Antibody variants against the heat shock protein HspQ

The target is bacterial HspQ: MIDQIAPPDIVETKFSIGDVVRHRIFDFRGVVFDIDPVFANSEEWYQSIPEPVRPAKDQPFYHLFAENAESSYIAYVSQQNLLPDHQQGPINHPGIDAVFEGWDGDQYQLKRLMRQ

The starting antibody Fv, whose residues are marked HC (heavy chain) or LC (light chain) and numbered sequentially along each, is our first template: VH: QVQLVESGGGVVRPGRSLRLSCAASGFTVSRSRMNWVRQAPGKGLEWVAYILAGSSEKYYRDSVKGRFTISRDDSKNTLYLQMNSLRTEDTAVYYCARWNLFWLDGGNHVEYKQVWGLGTTVTVSS VL: DIVMTQSPLSLSVTPGEPASISCRSSQSLEDDDGYTLLDWYLQKPGHSPQLLIYLNSYRASGVPDRFSGSGSGTEYTLKISRVEAEDVGVYYCMQSHDDTYTFGQGTKLEIK

Computed backbone of the complex, before any changes:
Amino acid sequence: MIDQIAPPDIVETKFSIGDVVRHRIFDFRGVVFDIDPVFANSEEWYQSIPEPVRPAKDQPFYHLFAENAESSYIAYVSQQNLLPDHQQGPINHPGIDAVFEGWDGDQYQLKRLMRQ
Amino acid sequence: QVQLVESGGGVVRPGRSLRLSCAASGFTVSRSRMNWVRQAPGKGLEWVAYILAGSSEKYYRDSVKGRFTISRDDSKNTLYLQMNSLRTEDTAVYYCARWNLFWLDGGNHVEYKQVWGLGTTVTVSS
Amino acid sequence: DIVMTQSPLSLSVTPGEPASISCRSSQSLEDDDGYTLLDWYLQKPGHSPQLLIYLNSYRASGVPDRFSGSGSGTEYTLKISRVEAEDVGVYYCMQSHDDTYTFGQGTKLEIK
């Protein structure tokens, strides 16, 4: 699907793997562990989002190890809905240790194996 | 069991200060959006202030800005409202509330969970 | 600040009959991404407020399906298809579109 010919402007990403972010509407924080330059989940998943709040597909989407006040989970969030949140500290999510070496005070550092 | 218990209300003269406390159990205050909402006797609900989850960002209604300060103490799992320069129009029951709009499953499952305390009464009169 | 105006401020309903409460905002409560940042609350006599409807049309957990929310732009409606005795109380709309939140004045619902 991704072509090396002249990608559209919407491919520019605001966040990098290891960045801590929060959702602008919902009450959760997360750390980015993977990035899709454009929407890359199934059409079925996309259509399950209520129509009034479906994000545009032609923007980056982020895979997050997410936490809220009560639970931890994986989230898939469009760029338009994310804000930076690194100044509020690290994330407590069980998936982090499998992917990241640790928190450096600003972002999570990927394990060397995961950089490939 | 998620629970919020307010305390620190009382009767004071105008111009004085009070600090309200809201002790939380069953969840972590620092990971929640926490609110103070008040209700004057016989009147409607009025939002006062909130503090964002994990953030130091704080927001206030205009009529209390500069006089009230919302804060939290993470070691005590407690939310506070410091009320300075109190006026008679600040007389109300003050509720502490956790307002969480949860997003699960990548946005396909949305759940709004709220917890309210029972309130603590503040009376400002001569 | 966004001003929220409810009507009527009071209504008296025979059990089993429908009820409708309107809420008007001084500006649109729809954000750029399609979210409508409008909630409905019920405060029963002697109790703390409870959430009924969030994001205009979603029912909170445990809220009966006789409650529904609708509207767009600056005009919103809470409907109760068949009022029951337990529905007595004061109903509030609230906006969370801005950084500061605003309640409507409230609508008192009584049983005739």
């Amino acid at each position: 699907m991704i072509d090396q010919i002249a990608p559209p402007d919407i491919v520019e990403t605001k966040f990098s793997i290891g960045d801590v972010v929060r959702h602008r509407i919902f009450d959760f924080r997360g750390v980015v562990f993977d990035i899709d330059p454009v929407f890359a989940n199934s059409e079925e998943w996309y259509q399950s989002i209520p129509e009034p709040v479906r994000p545009a597909k032609d923007q980056p989407f982020y895979h997050l190890f997410a936490e809220n006040a009560e639970s931890s989970y994986i989230a898939y969030v469009s760029q338009q809905n994310l804000l930076p949140d690194h100044q509020q500290g690290p994330i407590n999510h069980p998936g982090i240790d499998a992917v990241f070496e640790g928190w450096d005070g600003d972002q999570y550092q990927l394990k060397r194996l995961m950089r490939q | 069991q998620v629970q919020l218990v307010e305390s620190g209300g009382g009767v004071v003269r105008p111009g004085r200060s009070l600090r309200l406390s809201c002790a939380a159990s069953g969840f972590t205050v620092s990971r929640s959006r926490m609110n103070w909402v008040r209700q004057a006797p016989g009147k409607g609900l009025e939002w006062v202030a909130y503090i964002l989850a994990g953030s130091s960002e704080k927001y206030y209604r205009d009529s209390v800005k500069g006089r009230f300060t919302i804060s939290r103490d993470d070691s005590k799992n407690t939310l506070y409202l410091q009320m300075n320069s109190l006026r008679t129009e600040d007389t109300a029951v003050y509720y502490c509330a956790r307002w969480n709009l949860f997003w699960l499953d990548g946005g396909n499952h949305v759940e709004y969970k709220q917890v309210w305390g029972l309130g603590t009464t503040v009376t400002v009169s001569s | 600040d966004i001003v929220m105006t409810q009507s009527p401020l009071s209504l008296s309903v025979t059990p089993g009959e429908p009820a409708s409460i309107s809420c008007r905002s001084s500006q649109s409560l729809e954000d750029d991404d399609g979210y409508t940042l409008l909630d409905w609350y019920l405060q029963k006599p002697g109790h703390s407020p409870q959430l009924l409807i969030y994001l205009n049309s979603y029912r909170a957990s445990g809220v009966p399906d006789r409650f529904s929310g609708s509207g767009s732009g600056t005009e919103y409606t809470l409907k109760i298809s068949r009022v029951e005795a337990e529905d007595v109380g004061v109903y509030y709309c609230m906006q969370s579109h801005d950084d500061t939140y605003t309640f409507g004045q409230g609508t008192k619902l009584e049983i005739k």

Every structure and shift in binding here is a computer prediction, not an experimental observation.

Variant 1. We begin with HC F102Y/LC Y35K. HC F102 rests against target N68 and E70, and LC Y35 against target I25, F26 and V53. The variant is predicted to bind more weakly. No reliable complex emerges, though lysine plausibly suits that nonpolar patch poorly.

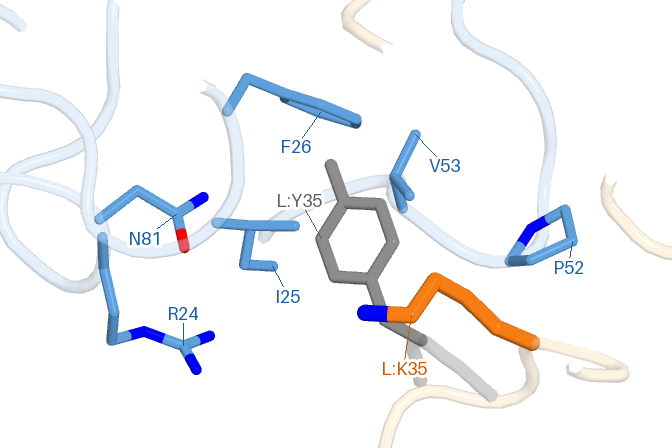
LC Y35K near target I25, F26 and V53, with the old side chain gray, the new one orange and target residues blue. Only one of the repeated predictions is pictured each time, with dashes for its possible hydrogen bonds; only those that persist from model to model count as bonds in the text.

Variant 2. HC L52K/W99H replaces residues that only graze target R22 and D27, respectively. Computed binding hardly moves, so the template stays. HC K52 finds no lasting partner, HC H99 still grazes D27, and added contacts with target I25 and D27 bring no evident benefit.

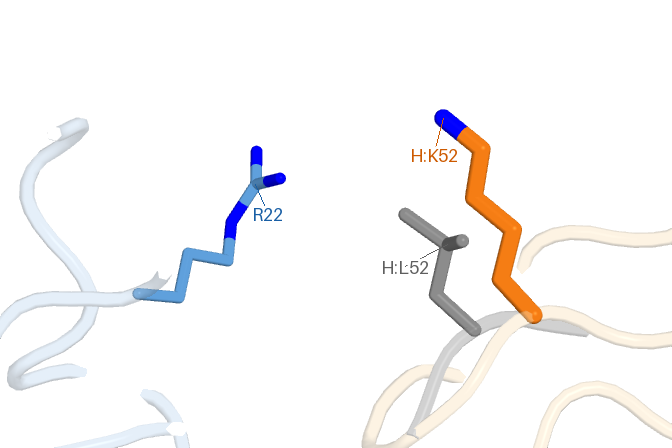
HC L52K beside target R22.

Variant 3. Next comes HC G54N/F102N/W103L. The glycine brushes target Q88, the phenylalanine meets N68 and E70, and the tryptophan covers H23, F26 and F28 while its backbone hydrogen-bonds to Y73. Predicted binding is about the same. HC N54 now meets target R29, HC N102 makes little contact, and HC L103 still covers F26 and F28, which may be enough.

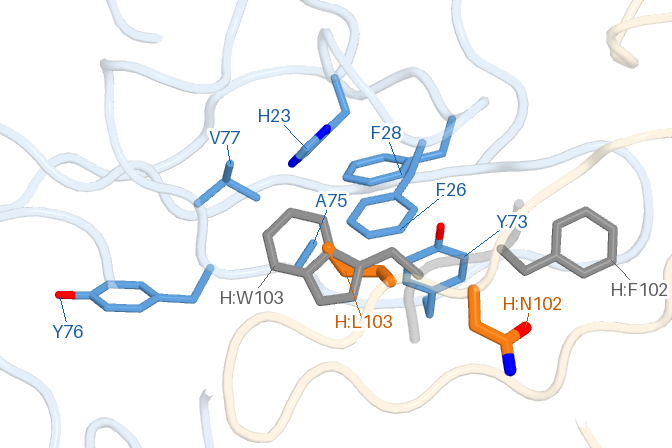
HC F102N/W103L with target H23, F26, F28 and Y73.

Variant 4. In HC R31W/LC Y35T, the arginine being replaced salt-bridges target E67 and touches A69, while the tyrosine lies on I25, F26 and V53. Computed binding goes down. With no dependable structure, we can suspect the loss of either set of contacts.

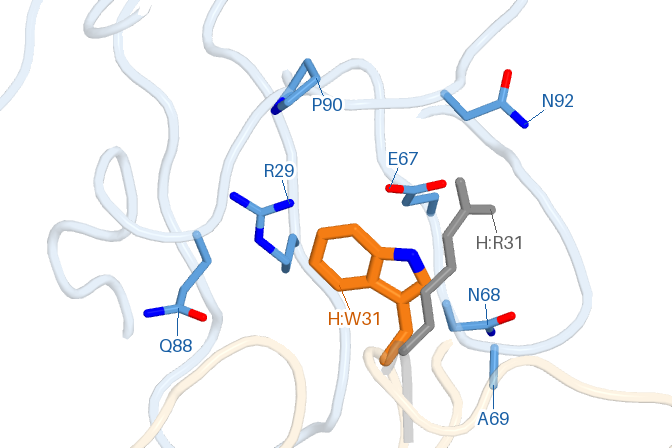
HC R31W near target E67, N68 and A69.

Variant 5. HC R31K/W103P alters the same arginine and the tryptophan on target H23, F26 and F28. This pair is predicted to bind more weakly, and its placement is uncertain. Lysine keeps the charge, whereas proline constrains the backbone and lacks an amide hydrogen, so a distorted CDR-H3 is one possible cause.

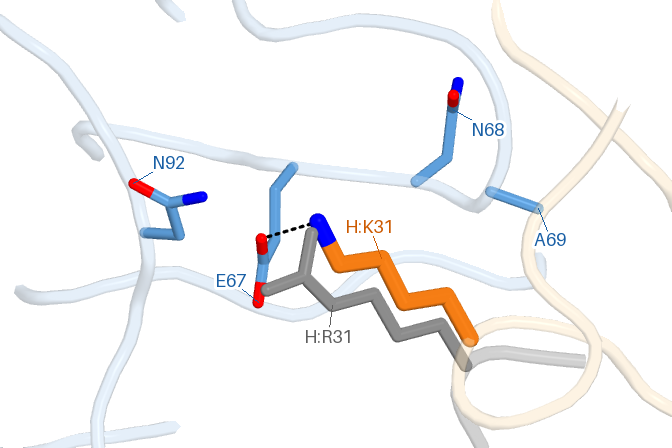
HC R31K alongside target E67, N68 and A69.

Variant 6. Now consider HC L104G/LC Y58F. The leucine has no consistent target partner, and the tyrosine, in CDR-L2, leans on target P50. Computed binding stays roughly level. LC F58 still meets P50, suggesting the hydroxyl is dispensable, and HC G104 skims target F26. Hydrogen bonds to target Q80 and Q88 drop away, and we keep the starting template.

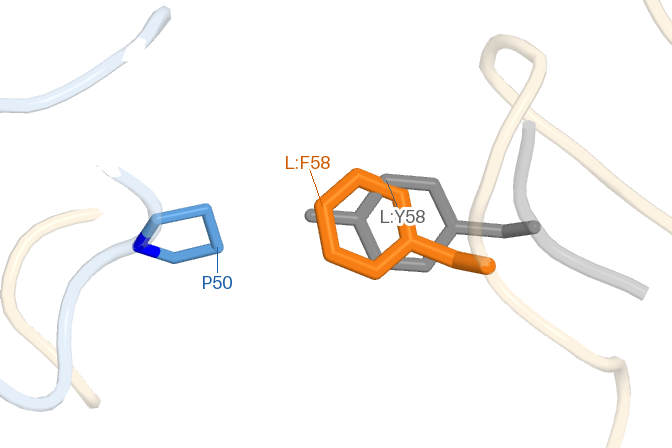
LC Y58F beside target P50.

Variant 7. HC L101I/F102R changes neighbors in CDR-H3. The leucine touches target F26 and hydrogen-bonds through its backbone to D27, and the phenylalanine meets N68 and E70. The prediction is weaker binding, with no trustworthy arrangement. Isoleucine's branching near the backbone might disturb the D27 bonds, but the arginine could equally be responsible.

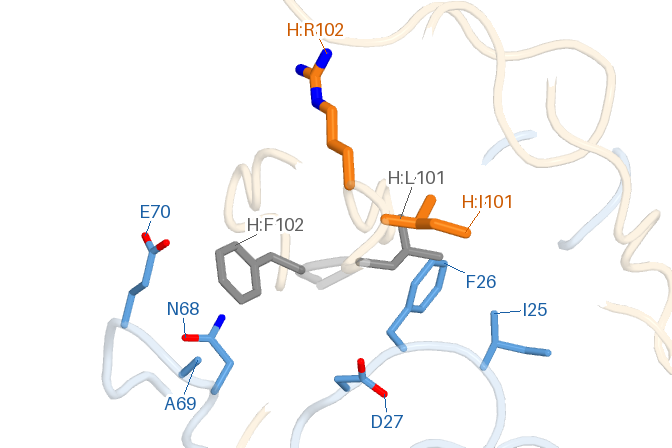
HC L101I/F102R with target F26, D27, N68 and E70.

Variant 8. Here we have HC S55Y/HC N100R/LC D32S. HC S55, in CDR-H2, touches and hydrogen-bonds to target Q88, HC N100 brushes D27 and A69, and LC D32 has no stable partner. Computed binding goes up, and this becomes the template. HC Y55 lies along target Q88, G89 and P90, bonding backbone to backbone with Q88. HC R100 engages target I25 and D27, and CDR-H1 gains backbone bonds to A69. The ring's broader coverage may help, but no change is tested alone.

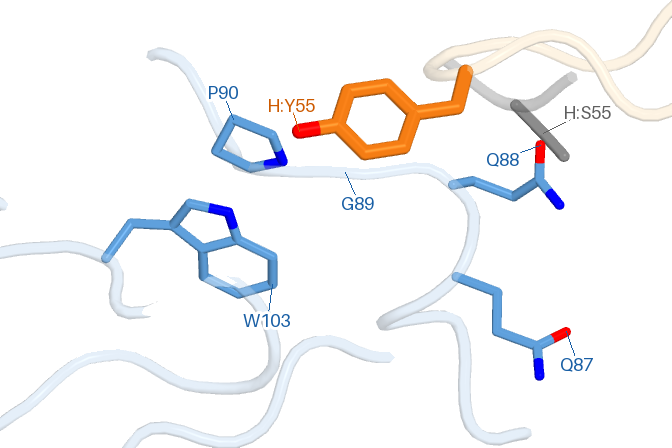
HC S55Y near target Q88, G89 and P90, with the old binder laid onto the new pose.

Variant 9. HC D105L/LC Y35V replaces an aspartate against target Y73 and the tyrosine on I25, F26 and V53. Predicted binding is essentially unchanged, and neither change is kept. HC L105 loses contact, while LC V35 holds only I25. Perhaps a small nonpolar side chain suffices there.

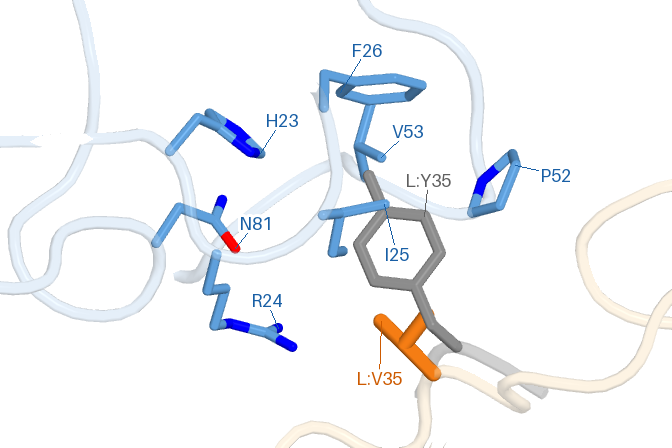
LC Y35V facing target I25, F26 and V53.

Variant 10. In HC L52R/R100N, the outgoing leucine just reaches target Q88, and the outgoing arginine touches D27 and bonds to the I25 backbone. The variant is predicted to bind much more tightly, and both changes enter the template. HC R52 lies against target R22 and salt-bridges D85, despite the positive charges of R22 and R29 nearby. HC N100 returns to faint contact, so the bridge is a likely contributor. Lysine made no such bridge in variant 2, hinting that charge alone is insufficient.

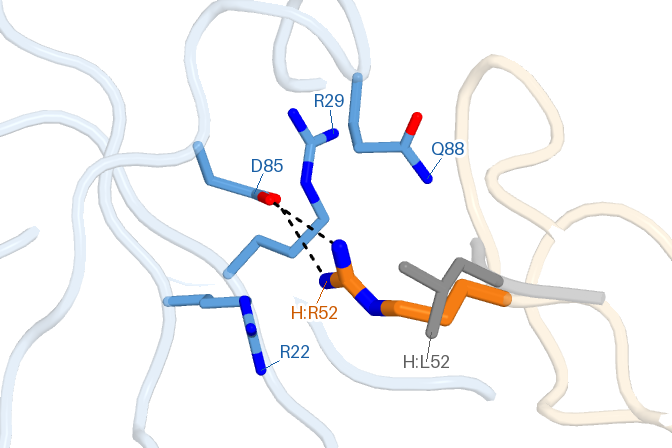
HC L52R among target R22, R29, D85 and Q88.

Variant 11. HC Y55S/F102Q replaces two rings, one on target Q88 to P90, the other on N68 to E70. Computed binding goes down sharply. HC S55 touches only Q88, without the backbone pairing, while HC Q102 hydrogen-bonds to N68 and the D27 backbone. Since variant 3 tolerates a polar residue at HC 102, losing the tyrosine may matter more.

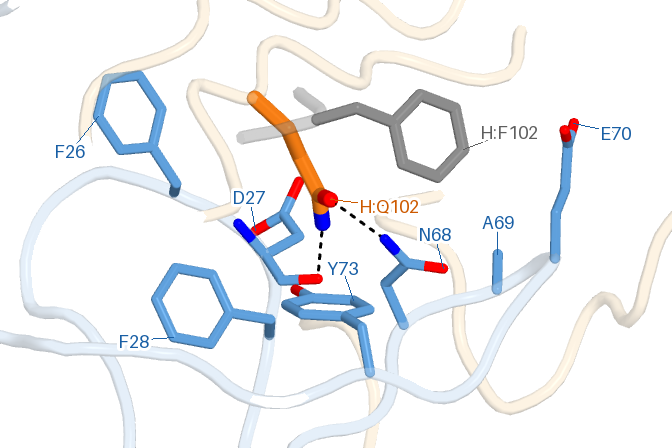
HC F102Q with target D27, N68, A69 and E70.

Variant 12. HC R52L/W103P/L104F alters the arginine bridging target D85, the tryptophan on H23, F26 and F28, and a leucine grazing N68. Much weaker binding is predicted, and the complex is poorly defined. The missing bridge and the proline are both reasonable suspects.

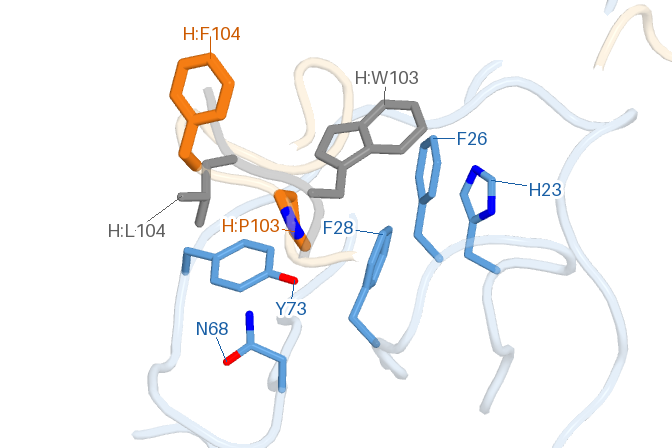
HC W103P/L104F near target F26, F28, N68 and Y73.

Variant 13. We turn to HC R31S/S32A/R52H. HC R31 bridges target E67, bonds to the N68 backbone and touches A69. HC S32 brushes A69, and HC R52 bridges D85. Computed binding falls steeply. There is no reliable structure to inspect, but removing both bridging arginines could explain it.

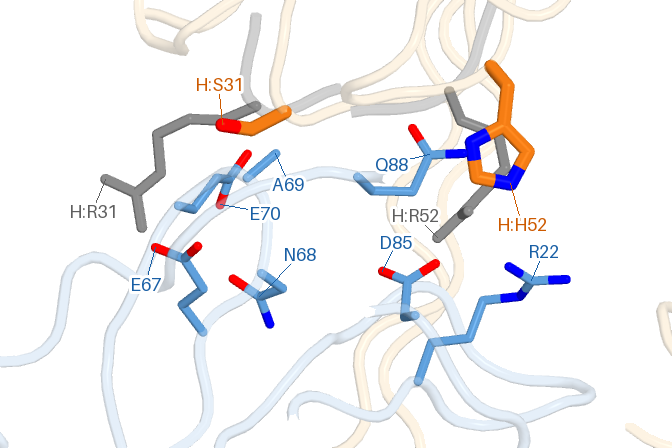
HC R31S/R52H with target R22, E67, A69 and D85.

Variant 14. HC R31Q/L104F exchanges the arginine on target E67 to A69 and the leucine at the edge of N68. It is predicted to bind far more weakly. Glutamine cannot form the salt bridge, but without a credible pose we cannot apportion the loss.

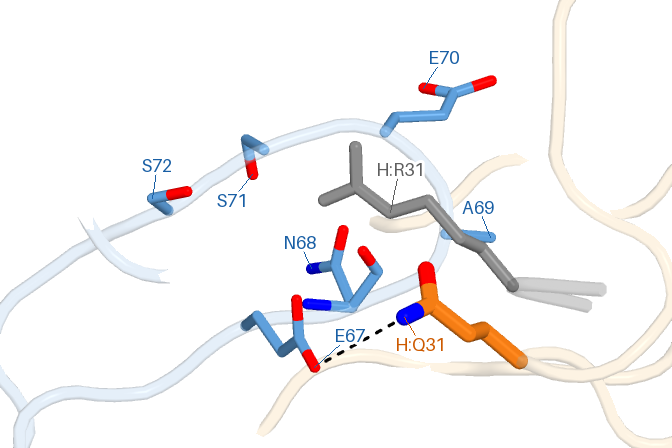
HC R31Q beside target E67 through S72.

Variant 15. HC R31V/S56M changes that arginine again, along with a serine lightly touching target Q88. Computed binding goes down by a large margin. HC V31 keeps only A69, and HC M56 engages Q88, but HC Y55 loses its backbone bond to Q88 and its contact with G89. Disruption at either site may be the cause.

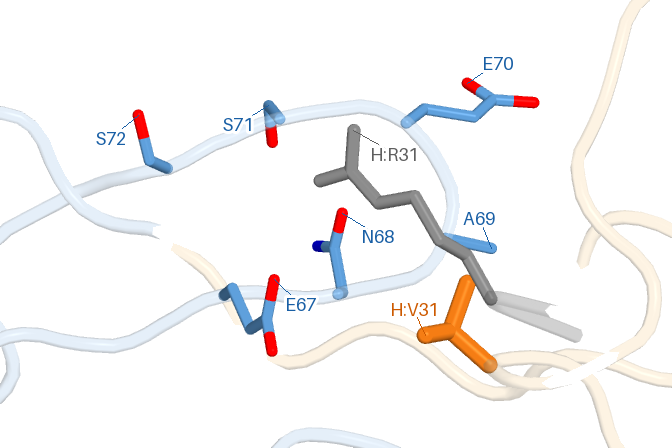
HC R31V near target E67, N68 and A69.

Variant 16. HC R31T/L104Y replaces the arginine bridging target E67 and the leucine grazing N68. This variant is predicted to bind more tightly and becomes the template. HC T31 keeps only A69, while HC Y104 hydrogen-bonds to target N68 and S71 and rests on Y73. These contacts may outweigh the lost E67 bridge and another lost between HC R98 and target E70. The phenylalanine of variant 14 lacks the hydroxyl, although its accompanying change differs too.

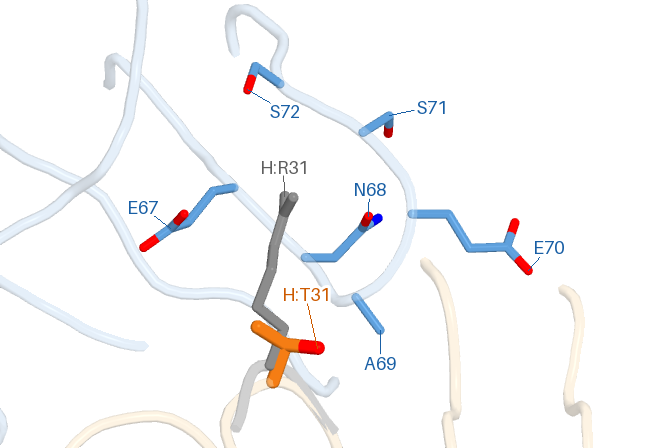
HC R31T alongside target E67 through S72.

Variant 17. In HC S56D/LC D33Q, the serine's backbone bonds to target Q88, and the LC aspartate salt-bridges R24 and hydrogen-bonds to Q80 and N81. Predicted binding drops greatly, so the template stands. LC Q33 touches those partners without the bonds, HC D56 scarcely reaches Q88, and both the HC R52 bridge and the HC Y55 backbone bond disappear. Altered charge at either site could be to blame.

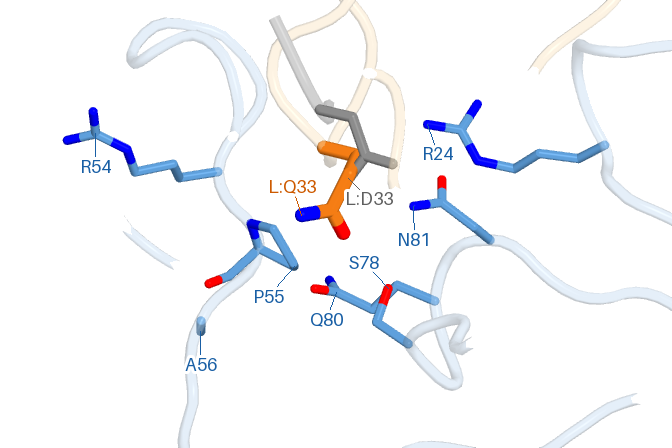
LC D33Q with target R24, Q80 and N81.

The best design overall is variant 16, which carries HC R31T/L52R/S55Y/L104Y and LC D32S and is predicted to bind much more tightly than the start: VH: QVQLVESGGGVVRPGRSLRLSCAASGFTVSTSRMNWVRQAPGKGLEWVAYIRAGYSEKYYRDSVKGRFTISRDDSKNTLYLQMNSLRTEDTAVYYCARWNLFWYDGGNHVEYKQVWGLGTTVTVSS VL: DIVMTQSPLSLSVTPGEPASISCRSSQSLEDSDGYTLLDWYLQKPGHSPQLLIYLNSYRASGVPDRFSGSGSGTEYTLKISRVEAEDVGVYYCMQSHDDTYTFGQGTKLEIK

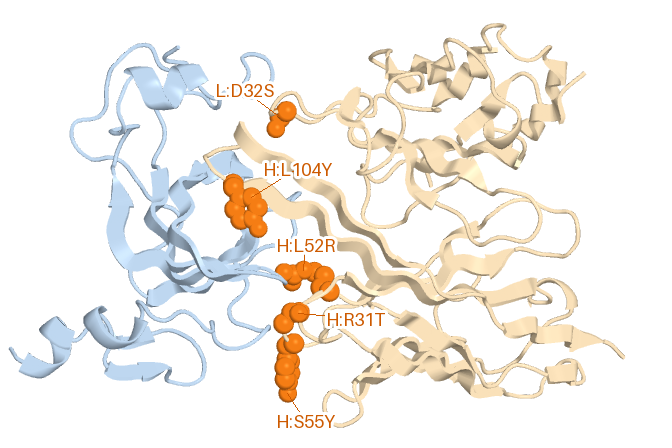
The whole complex, with the target pale blue, the binder pale orange and side chains that differ from the start as orange spheres.

So what does HspQ want? The predictions favor nonpolar cover for target I25, F26 and F28, supplied by HC L101, HC W103, HC V110 and LC Y35. Smaller nonpolar residues appear tolerable at HC 103 and LC 35. Around this patch they favor complementary charges: HC R52 for target D85, HC R33 for D27, HC K113 for E70, and LC D31 and LC D33 for R24. They also favor tyrosine at HC 55, against the target's Q88 loop, and at HC 104, where it can reach target N68, S71 and Y73.

They disfavor variants with proline at HC 103, lysine or threonine at LC 35, or the loss of HC R52, HC Y55 or LC D33. Replacing HC R31 fares well only as threonine alongside HC Y104. Because every variant combines changes, each of these single-position preferences remains an inference.